Edits to a minibinder against a DUF4286 family protein

The target, a DUF4286 family protein: MLIYNTTFQVDDAVHDNFLIWIKESYIPEVQKHGTLKAPRICRILSHRDDGSSYSLQWEVESSGLLHRWHMEQGVRLNDELTKIFKDKVVGFPTLMEIVE

The starting binder, 93 residues long: GLSREEKERLIRRELAEAYERYMRAAEEGKEESKRSLKEQLDEELARISDPEERARAVAMYEIMLKQLLRFLRIMPKLRLMALARRLRRKYFG

Predicted structure:
């Protein structure tokens, strides 16, 4: 079992719109595909005054399934995010393994 | 109090200093992050023999590298813009 995490940095000007898009469009659409599961979005707490950061995490059974999801859906959704928010939202993904 | 001109000078100074910190932070670990992504790909390819599966792993790596580089290029600007708005609120209400 793997965790697919994306860390987003979000400009204040689009903050509310970003959260609406994530919760009402992005997450439901990814859930419909069925490969990524158990979404969790968290605000990353910071002492800095330089905007808001969020972690969106998904569970996925294997890296192979993640790669297929990217080709079938993920690339398009990332392009949509970039079209909507331009340079006011950026994210980078991290693939993690659960070590319990 | 501070005059308008003094407030603007303080803001410009704080922004210039913050920009240098943000750029330095973006450069730190850049090569390590790139190396880490490549090591992850190499580990996956060591376990994959199917040509189509290998191609998807490489495509994913290229996507992740592009996202990392974009993040590092844009992040300092985003942080600076957020700080600028907060500083103007602080000094000008």
């Amino acid at each position: 079992m793997l965790i697919y995490n994306t860390t987003f940095q979000v400009d204040d000007a689009v903050h509310d719109n970003f959260l609406i898009w994530i919760k009402e469009s992005y997450i439901p659409e990814v859930q419909k595909h069925g490969t990524l599961k158990a979404p969790r979005i968290c605000r990353i707490l910071s002492h800095r005054d330089d905007g808001s950061s969020y972690s969106l995490q998904w569970e996925v059974e294997s890296s192979g399934l993640l790669h297929r999801w990217h080709m079938e859906q993920g690339v398009r959704l990332n392009d949509e995010l970039t079209k909507i928010f331009k340079d006011k939202v950026v994210g980078f993904p991290t693939l993690m393994e659960i070590v319990e | 109090g501070l005059s308008r001109e003094e407030k603007e000078r303080l803001i410009r100074r704080e922004l210039a200093e913050a920009y240098e910190r943000y750029m330095r932070a973006a450069e730190e670990g850049k090569e390590e992050s790139k190396r880490s992504l490549k090591e992850q790909l190499d580990e996956e390819l060591a376990r994959i023999s199917d040509p189509e599966e290998r191609a998807r792993a490489v495509a994913m790596y290229e996507i992740m590298l592009k996202q990392l580089l974009r993040f590092l290029r844009i992040m300092p600007k985003l942080r600076l813009m957020a700080l600028a708005r907060r500083l103007r609120r602080k000094y000008f209400g």

The site spanned the target's helices (Ser63, Leu66, His67, His70, Asn78), a largely nonpolar strand (Val90 to Pro93) and loops bearing acidic residues (Asp11, Asp49, Asp50, Asp87). The binder met it mainly through its second helix. Nothing was measured: every structure and every effect on binding was a model's prediction.

Each candidate made one edit to the parent sequence, the best design up to that point, and an edit was carried forward only if it ranked better.

1. Gln67Arg changed a second-helix glutamine that hydrogen-bonded to target Asn78 and rested against Pro93. The modelled interface was about as good as that of the parent sequence. Arginine touched both target residues without the hydrogen bond, while binder Tyr22 gained a bond to target Asp50, which may have offset the loss.

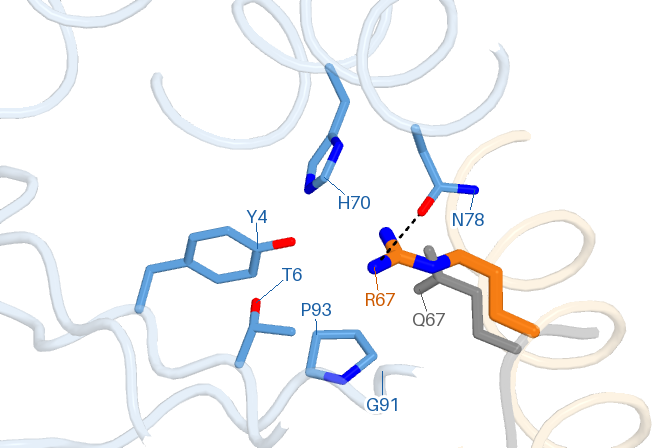
Gln67Arg, with the old side chain in gray, the new one in orange, and target residues including Asn78 and Pro93 in blue. Dashes in these pictures mark polar contacts in a single prediction; the discussion ignores those that don't recur across predictions.

2. Gln67Glu put an acid of similar shape in place of the same glutamine, beside target Asn78 and Pro93. It was a predicted gain for binding and was carried forward. Glutamate kept both contacts. Elsewhere, binder Gln40 gained a hydrogen bond to the backbone of target Leu95, binder Arg47 paired with target Glu97, and binder Arg56 left the like-charged target Arg68 for Gly64. Binder Glu44 lost its bond to target His67. The benefit may have come from this wider resettling, since the local contacts were unchanged.

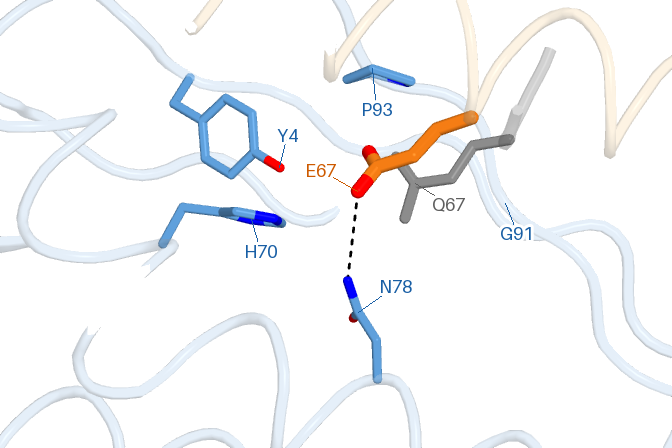
Gln67Glu with target His70, Asn78 and Pro93.

3. Leu78Trp enlarged a second-helix residue that lay against target Gln9 and Lys88. In the model it was likely a wash. Tryptophan reached target Gln9, Val10, Asp11 and Asp50 and hydrogen-bonded to the backbone of Asp87. However, binder Arg79 lost its salt bridge to target Asp50, perhaps cancelling what the ring added.

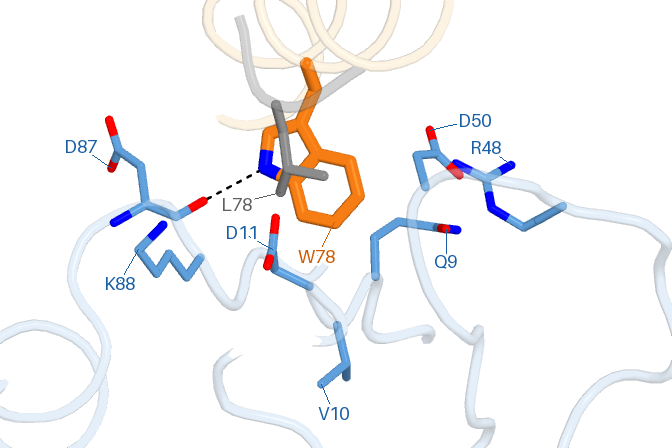
Leu78Trp with target Gln9, Val10, Asp11, Asp50, Asp87 and Lys88.

4. Arg85Lys exchanged one positive side chain for another late in the second helix, where arginine formed a salt bridge with target Asp11. The variant was predicted to bind about as tightly as the parent sequence. Lysine found no lasting partner on the target, suggesting that the bridge contributed little, as is common for ion pairs exposed to water.

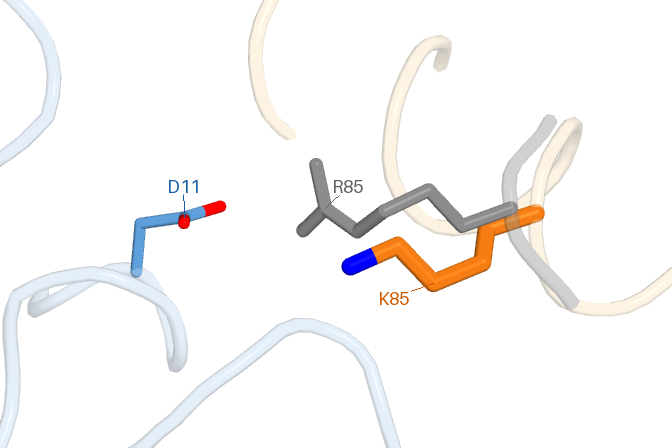
Arg85Lys with target Asp11.

5. Ala59Ser added a hydroxyl to a second-helix alanine that touched target His67. Predicted affinity was neither gained nor lost. Serine sat against the same histidine without forming a hydrogen bond to it, so either small side chain seemed adequate.

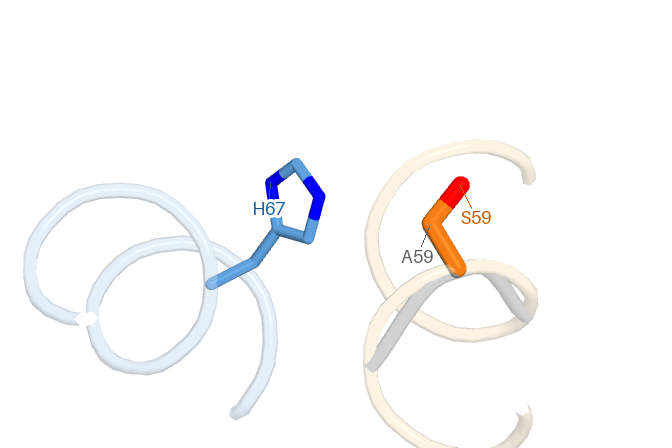
Ala59Ser with target His67.

6. Phe71Val replaced a second-helix ring that lay across target Val90, Gly91 and Phe92. The computed interface was worse than that of the parent sequence. Valine still touched target Val90 and Phe92 but missed Gly91, and binder Arg70 lost its salt bridge to target Asp87. Glycine leaves a strand's backbone exposed, and a flat ring probably covered that surface better than a short, branched side chain could.

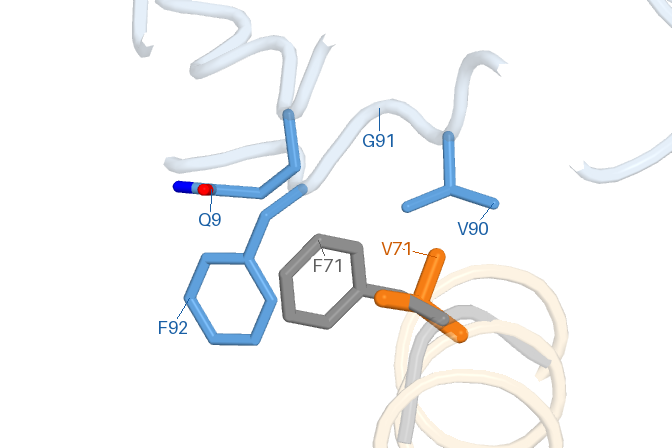
Phe71Val with target Val90, Gly91 and Phe92.

7. Ala82Phe placed a ring late in the second helix, where alanine touched target Asp50. The edit was predicted to be binding-neutral. Phenylalanine kept that contact and reached target Asp11, but binder Leu78 left target Lys88 and binder Arg79 lost its bridge to target Asp50. The extra bulk apparently only traded contacts among these polar loops.

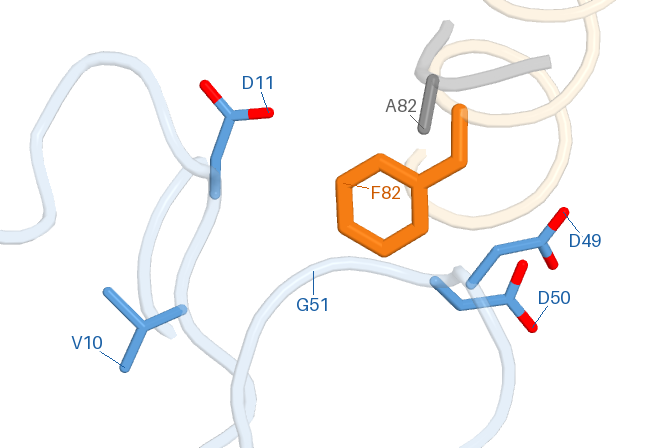
Ala82Phe with target Asp11, Asp49 and Asp50.

8. Gln40Trp changed the first-helix glutamine that hydrogen-bonded to the backbone of target Leu95. The model marked it as a likely setback. Tryptophan leaned on target Ser63 and Leu95 without that bond, and binder Tyr61 lost contact with target Leu95. A slender amide probably suited the exposed backbone better than a bulky ring.

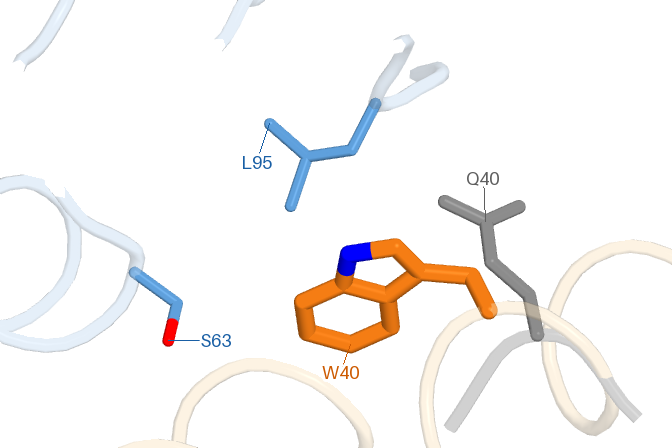
Gln40Trp with target Ser63 and Leu95.

9. Met60Ser shortened a second-helix side chain that nestled against target Leu66 and His67. By the prediction, this variant might well bind as tightly as the parent sequence. Serine hydrogen-bonded to target His67 and His70, and binder Glu44 regained its bond to target His67. These polar contacts may have made up for losing target Leu66 and the links from binder Gln40 and Arg47 to target Leu95 and Glu97.

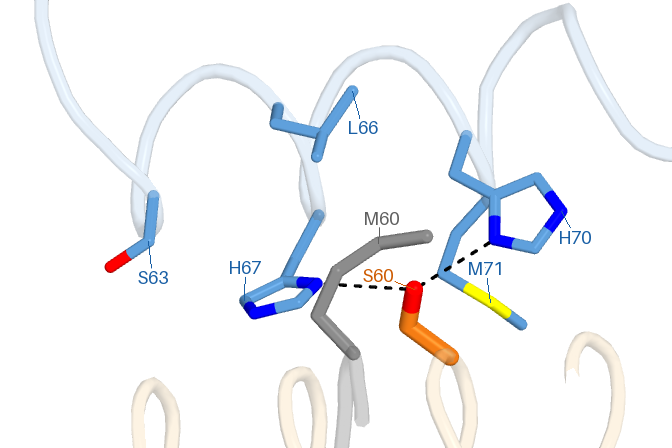
Met60Ser with target Leu66, His67 and His70.

10. Met60Trp put the largest side chain where methionine met target Leu66 and His67. As a result, predicted affinity was lost. Tryptophan kept both contacts and added target Tyr4 and His70, but binder Gln40 and Arg47 lost their partners and binder Arg56 moved toward target Arg68. The ring probably disturbed the fit without supplying serine's compensating hydrogen bonds.

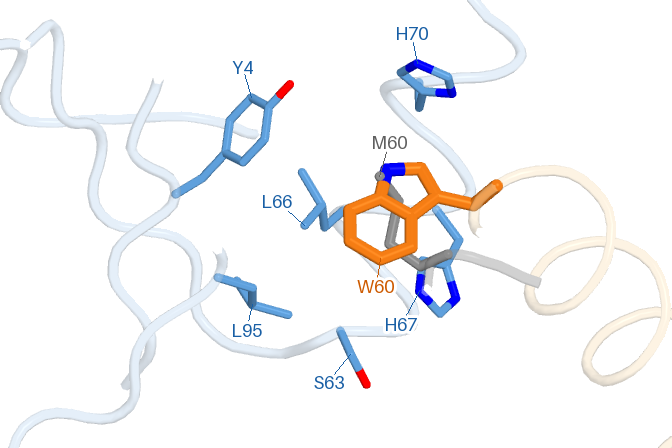
Met60Trp with target Tyr4, Leu66, His67 and His70.

11. Arg86His replaced an arginine near the end of the second helix that touched target Asp49 and formed a salt bridge with it. The modelled interface was roughly equal to that of the parent sequence. Histidine made no persistent target contact, while binder Leu78 picked up target Asp11. This outlying bridge appeared dispensable.

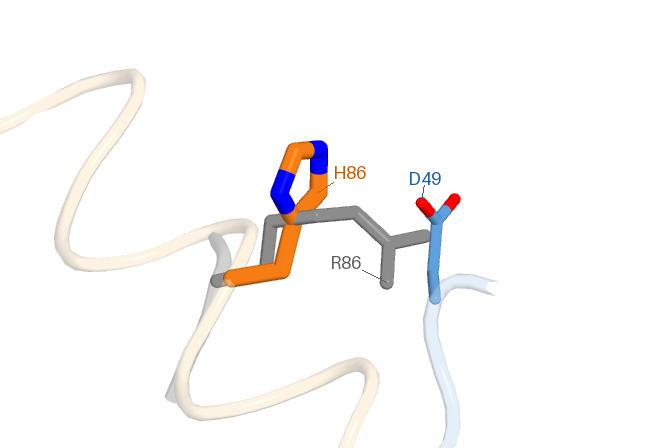
Arg86His with target Asp49.

12. Met60Ala reduced the side chain beside target Leu66 and His67 to a methyl group. It was a large predicted loss for binding. Alanine touched target Ser63 and His67 but not Leu66, and binder Gln40 lost its bond to target Leu95. Small size alone could not explain this, because serine had been tolerated. More likely, alanine offered neither methionine's nonpolar reach nor serine's hydrogen bonds.

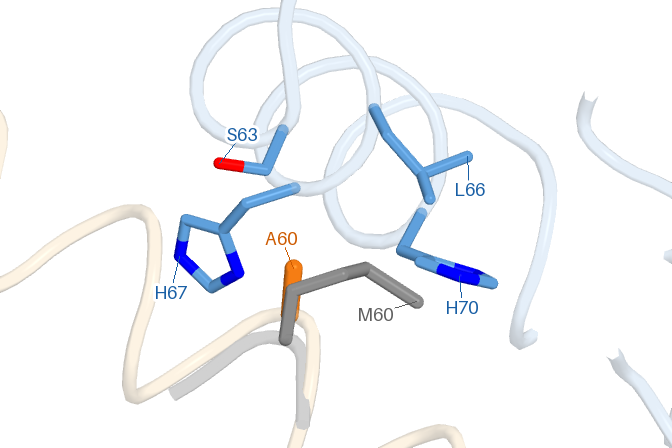
Met60Ala with target Ser63, Leu66 and His67.

13. Glu44Lys reversed the charge of a first-helix residue that hydrogen-bonded to target Ser63. It was computed to be a likely setback. Lysine only grazed that serine, and binder Gln40 and Tyr61 both lost their contacts with target Leu95. A carboxylate can accept a hydrogen bond from a hydroxyl whereas charged lysine cannot, and losing that bond may have loosened the surrounding interface.

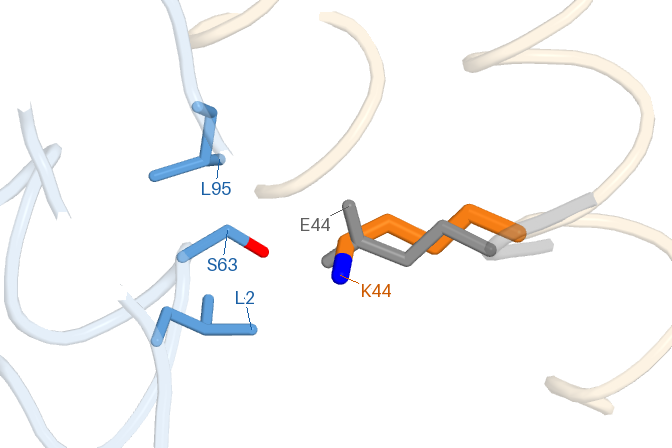
Glu44Lys with target Leu2, Ser63 and Leu95.

14. Met60Tyr substituted a phenol ring for the methionine lying against target Leu66 and His67. The variant was expected to bind less tightly than the parent sequence. Tyrosine retained those contacts and added target His70, but binder Gln40 and Arg47 lost their partners, and binder Arg56 approached the like charge of target Arg68. As with tryptophan, a rigid ring seemed to fit less well than a flexible chain.

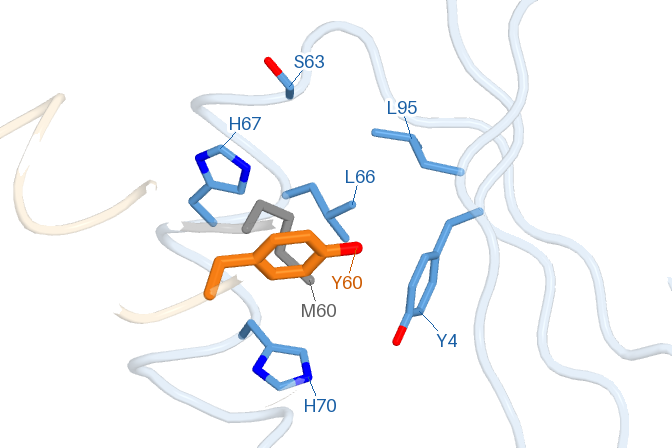
Met60Tyr with target Leu66, His67 and His70.

15. Met64Lys introduced a charge in the second helix, where methionine rested on target Pro93 and Leu95. Predicted affinity fell sharply. Lysine held no stable contact with the target, the binder shifted position, and its Gln40, Arg47 and Arg56 lost their contacts with target Leu95, Glu97 and Gly64. The cost of burying a charge against a nonpolar patch was the probable cause.

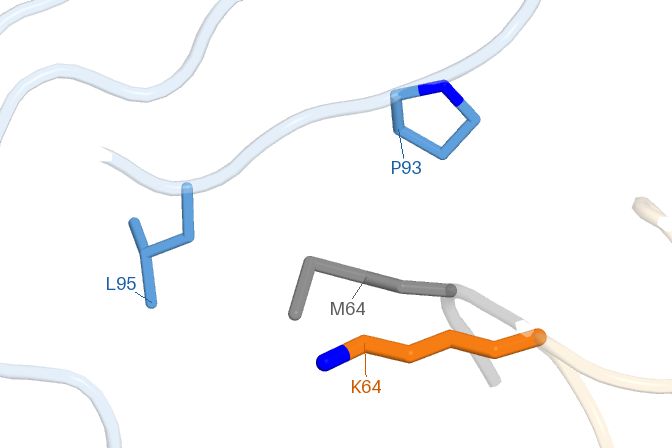
Met64Lys with target Pro93 and Leu95.

16. Arg47His changed the first-helix arginine that formed a salt bridge with target Glu97. The computed interface was about level with that of the parent sequence. Histidine did not engage the target consistently, while binder Met64 gained contact with target Thr94. This suggested that the bridge alone had not accounted for the benefit of Gln67Glu.

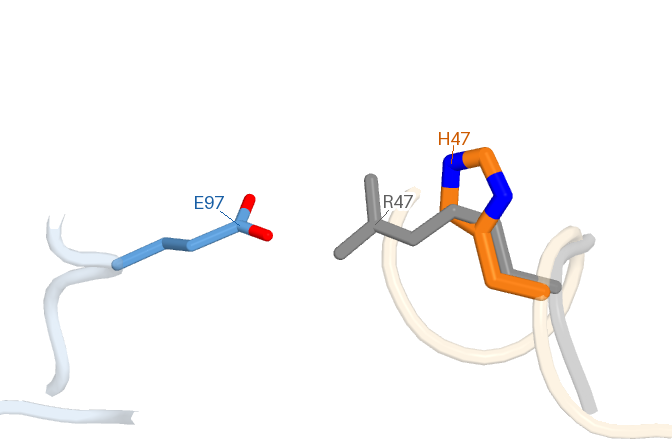
Arg47His with target Glu97.

17. Leu68Gln put an amide in place of a second-helix leucine that touched target Phe92. It was a predicted gain for binding and joined Gln67Glu in the parent sequence. Glutamine kept that contact, lay against target Pro93 and hydrogen-bonded to its backbone, while binder Leu72 also reached target Phe92. The amide probably helped by satisfying a backbone carbonyl without giving up packing.

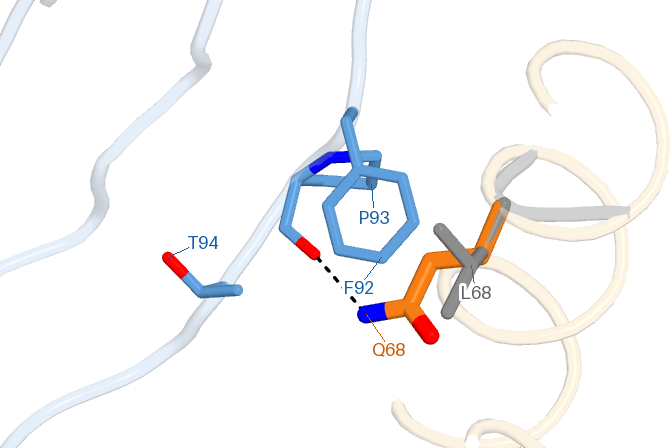
Leu68Gln with target Phe92, Pro93 and Thr94.

18. Arg86Thr shortened an arginine that, in the new parent sequence, touched target Asp49 without a salt bridge. The prediction was a wash. Threonine only brushed that aspartate, which agreed with the histidine result in suggesting that this position mattered little.

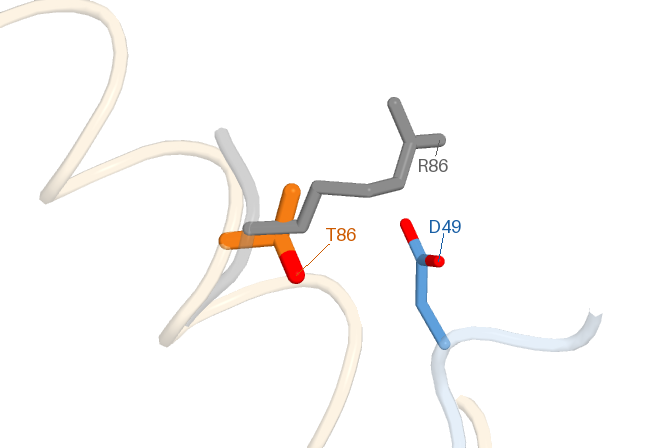
Arg86Thr with target Asp49.

The best design overall was candidate 17, which carried Gln67Glu and Leu68Gln. It ranked far above the starting binder, and its interface was predicted with confidence.

Its sequence: GLSREEKERLIRRELAEAYERYMRAAEEGKEESKRSLKEQLDEELARISDPEERARAVAMYEIMLKEQLRFLRIMPKLRLMALARRLRRKYFG

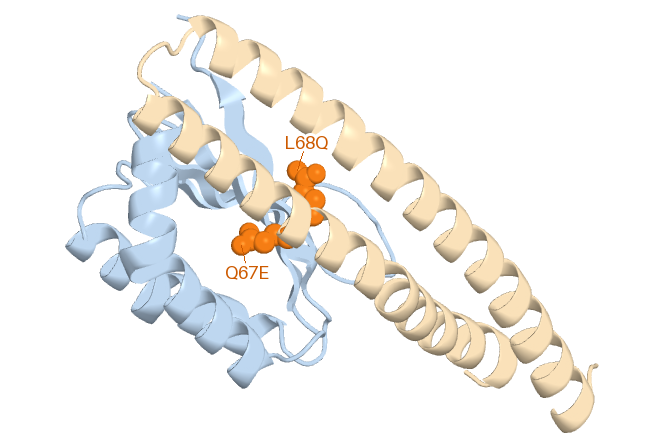
The final complex, with the target in pale blue, the binder in pale orange, and the side chains from Gln67Glu and Leu68Gln as orange spheres.

The predictions favored a binder that covered the target strand from Val90 to Leu95 with both nonpolar packing and backbone hydrogen bonds. On the binder, that meant an aromatic ring at position 71, a nonpolar chain at 64, and amides at 40 and 68. They also favored binder glutamates at 44 and 67, facing target Ser63 and Asn78. Binder position 60 did best with flexible methionine or with serine bonded to the target's histidines.

The changes to avoid in the binder were lysine at 64 or 44, alanine or a large ring at 60, tryptophan at 40 and valine at 71. Extra bulk at 78 or 82 brought no predicted benefit, and the salt bridges from 47, 85 and 86 could each be given up singly at little predicted cost.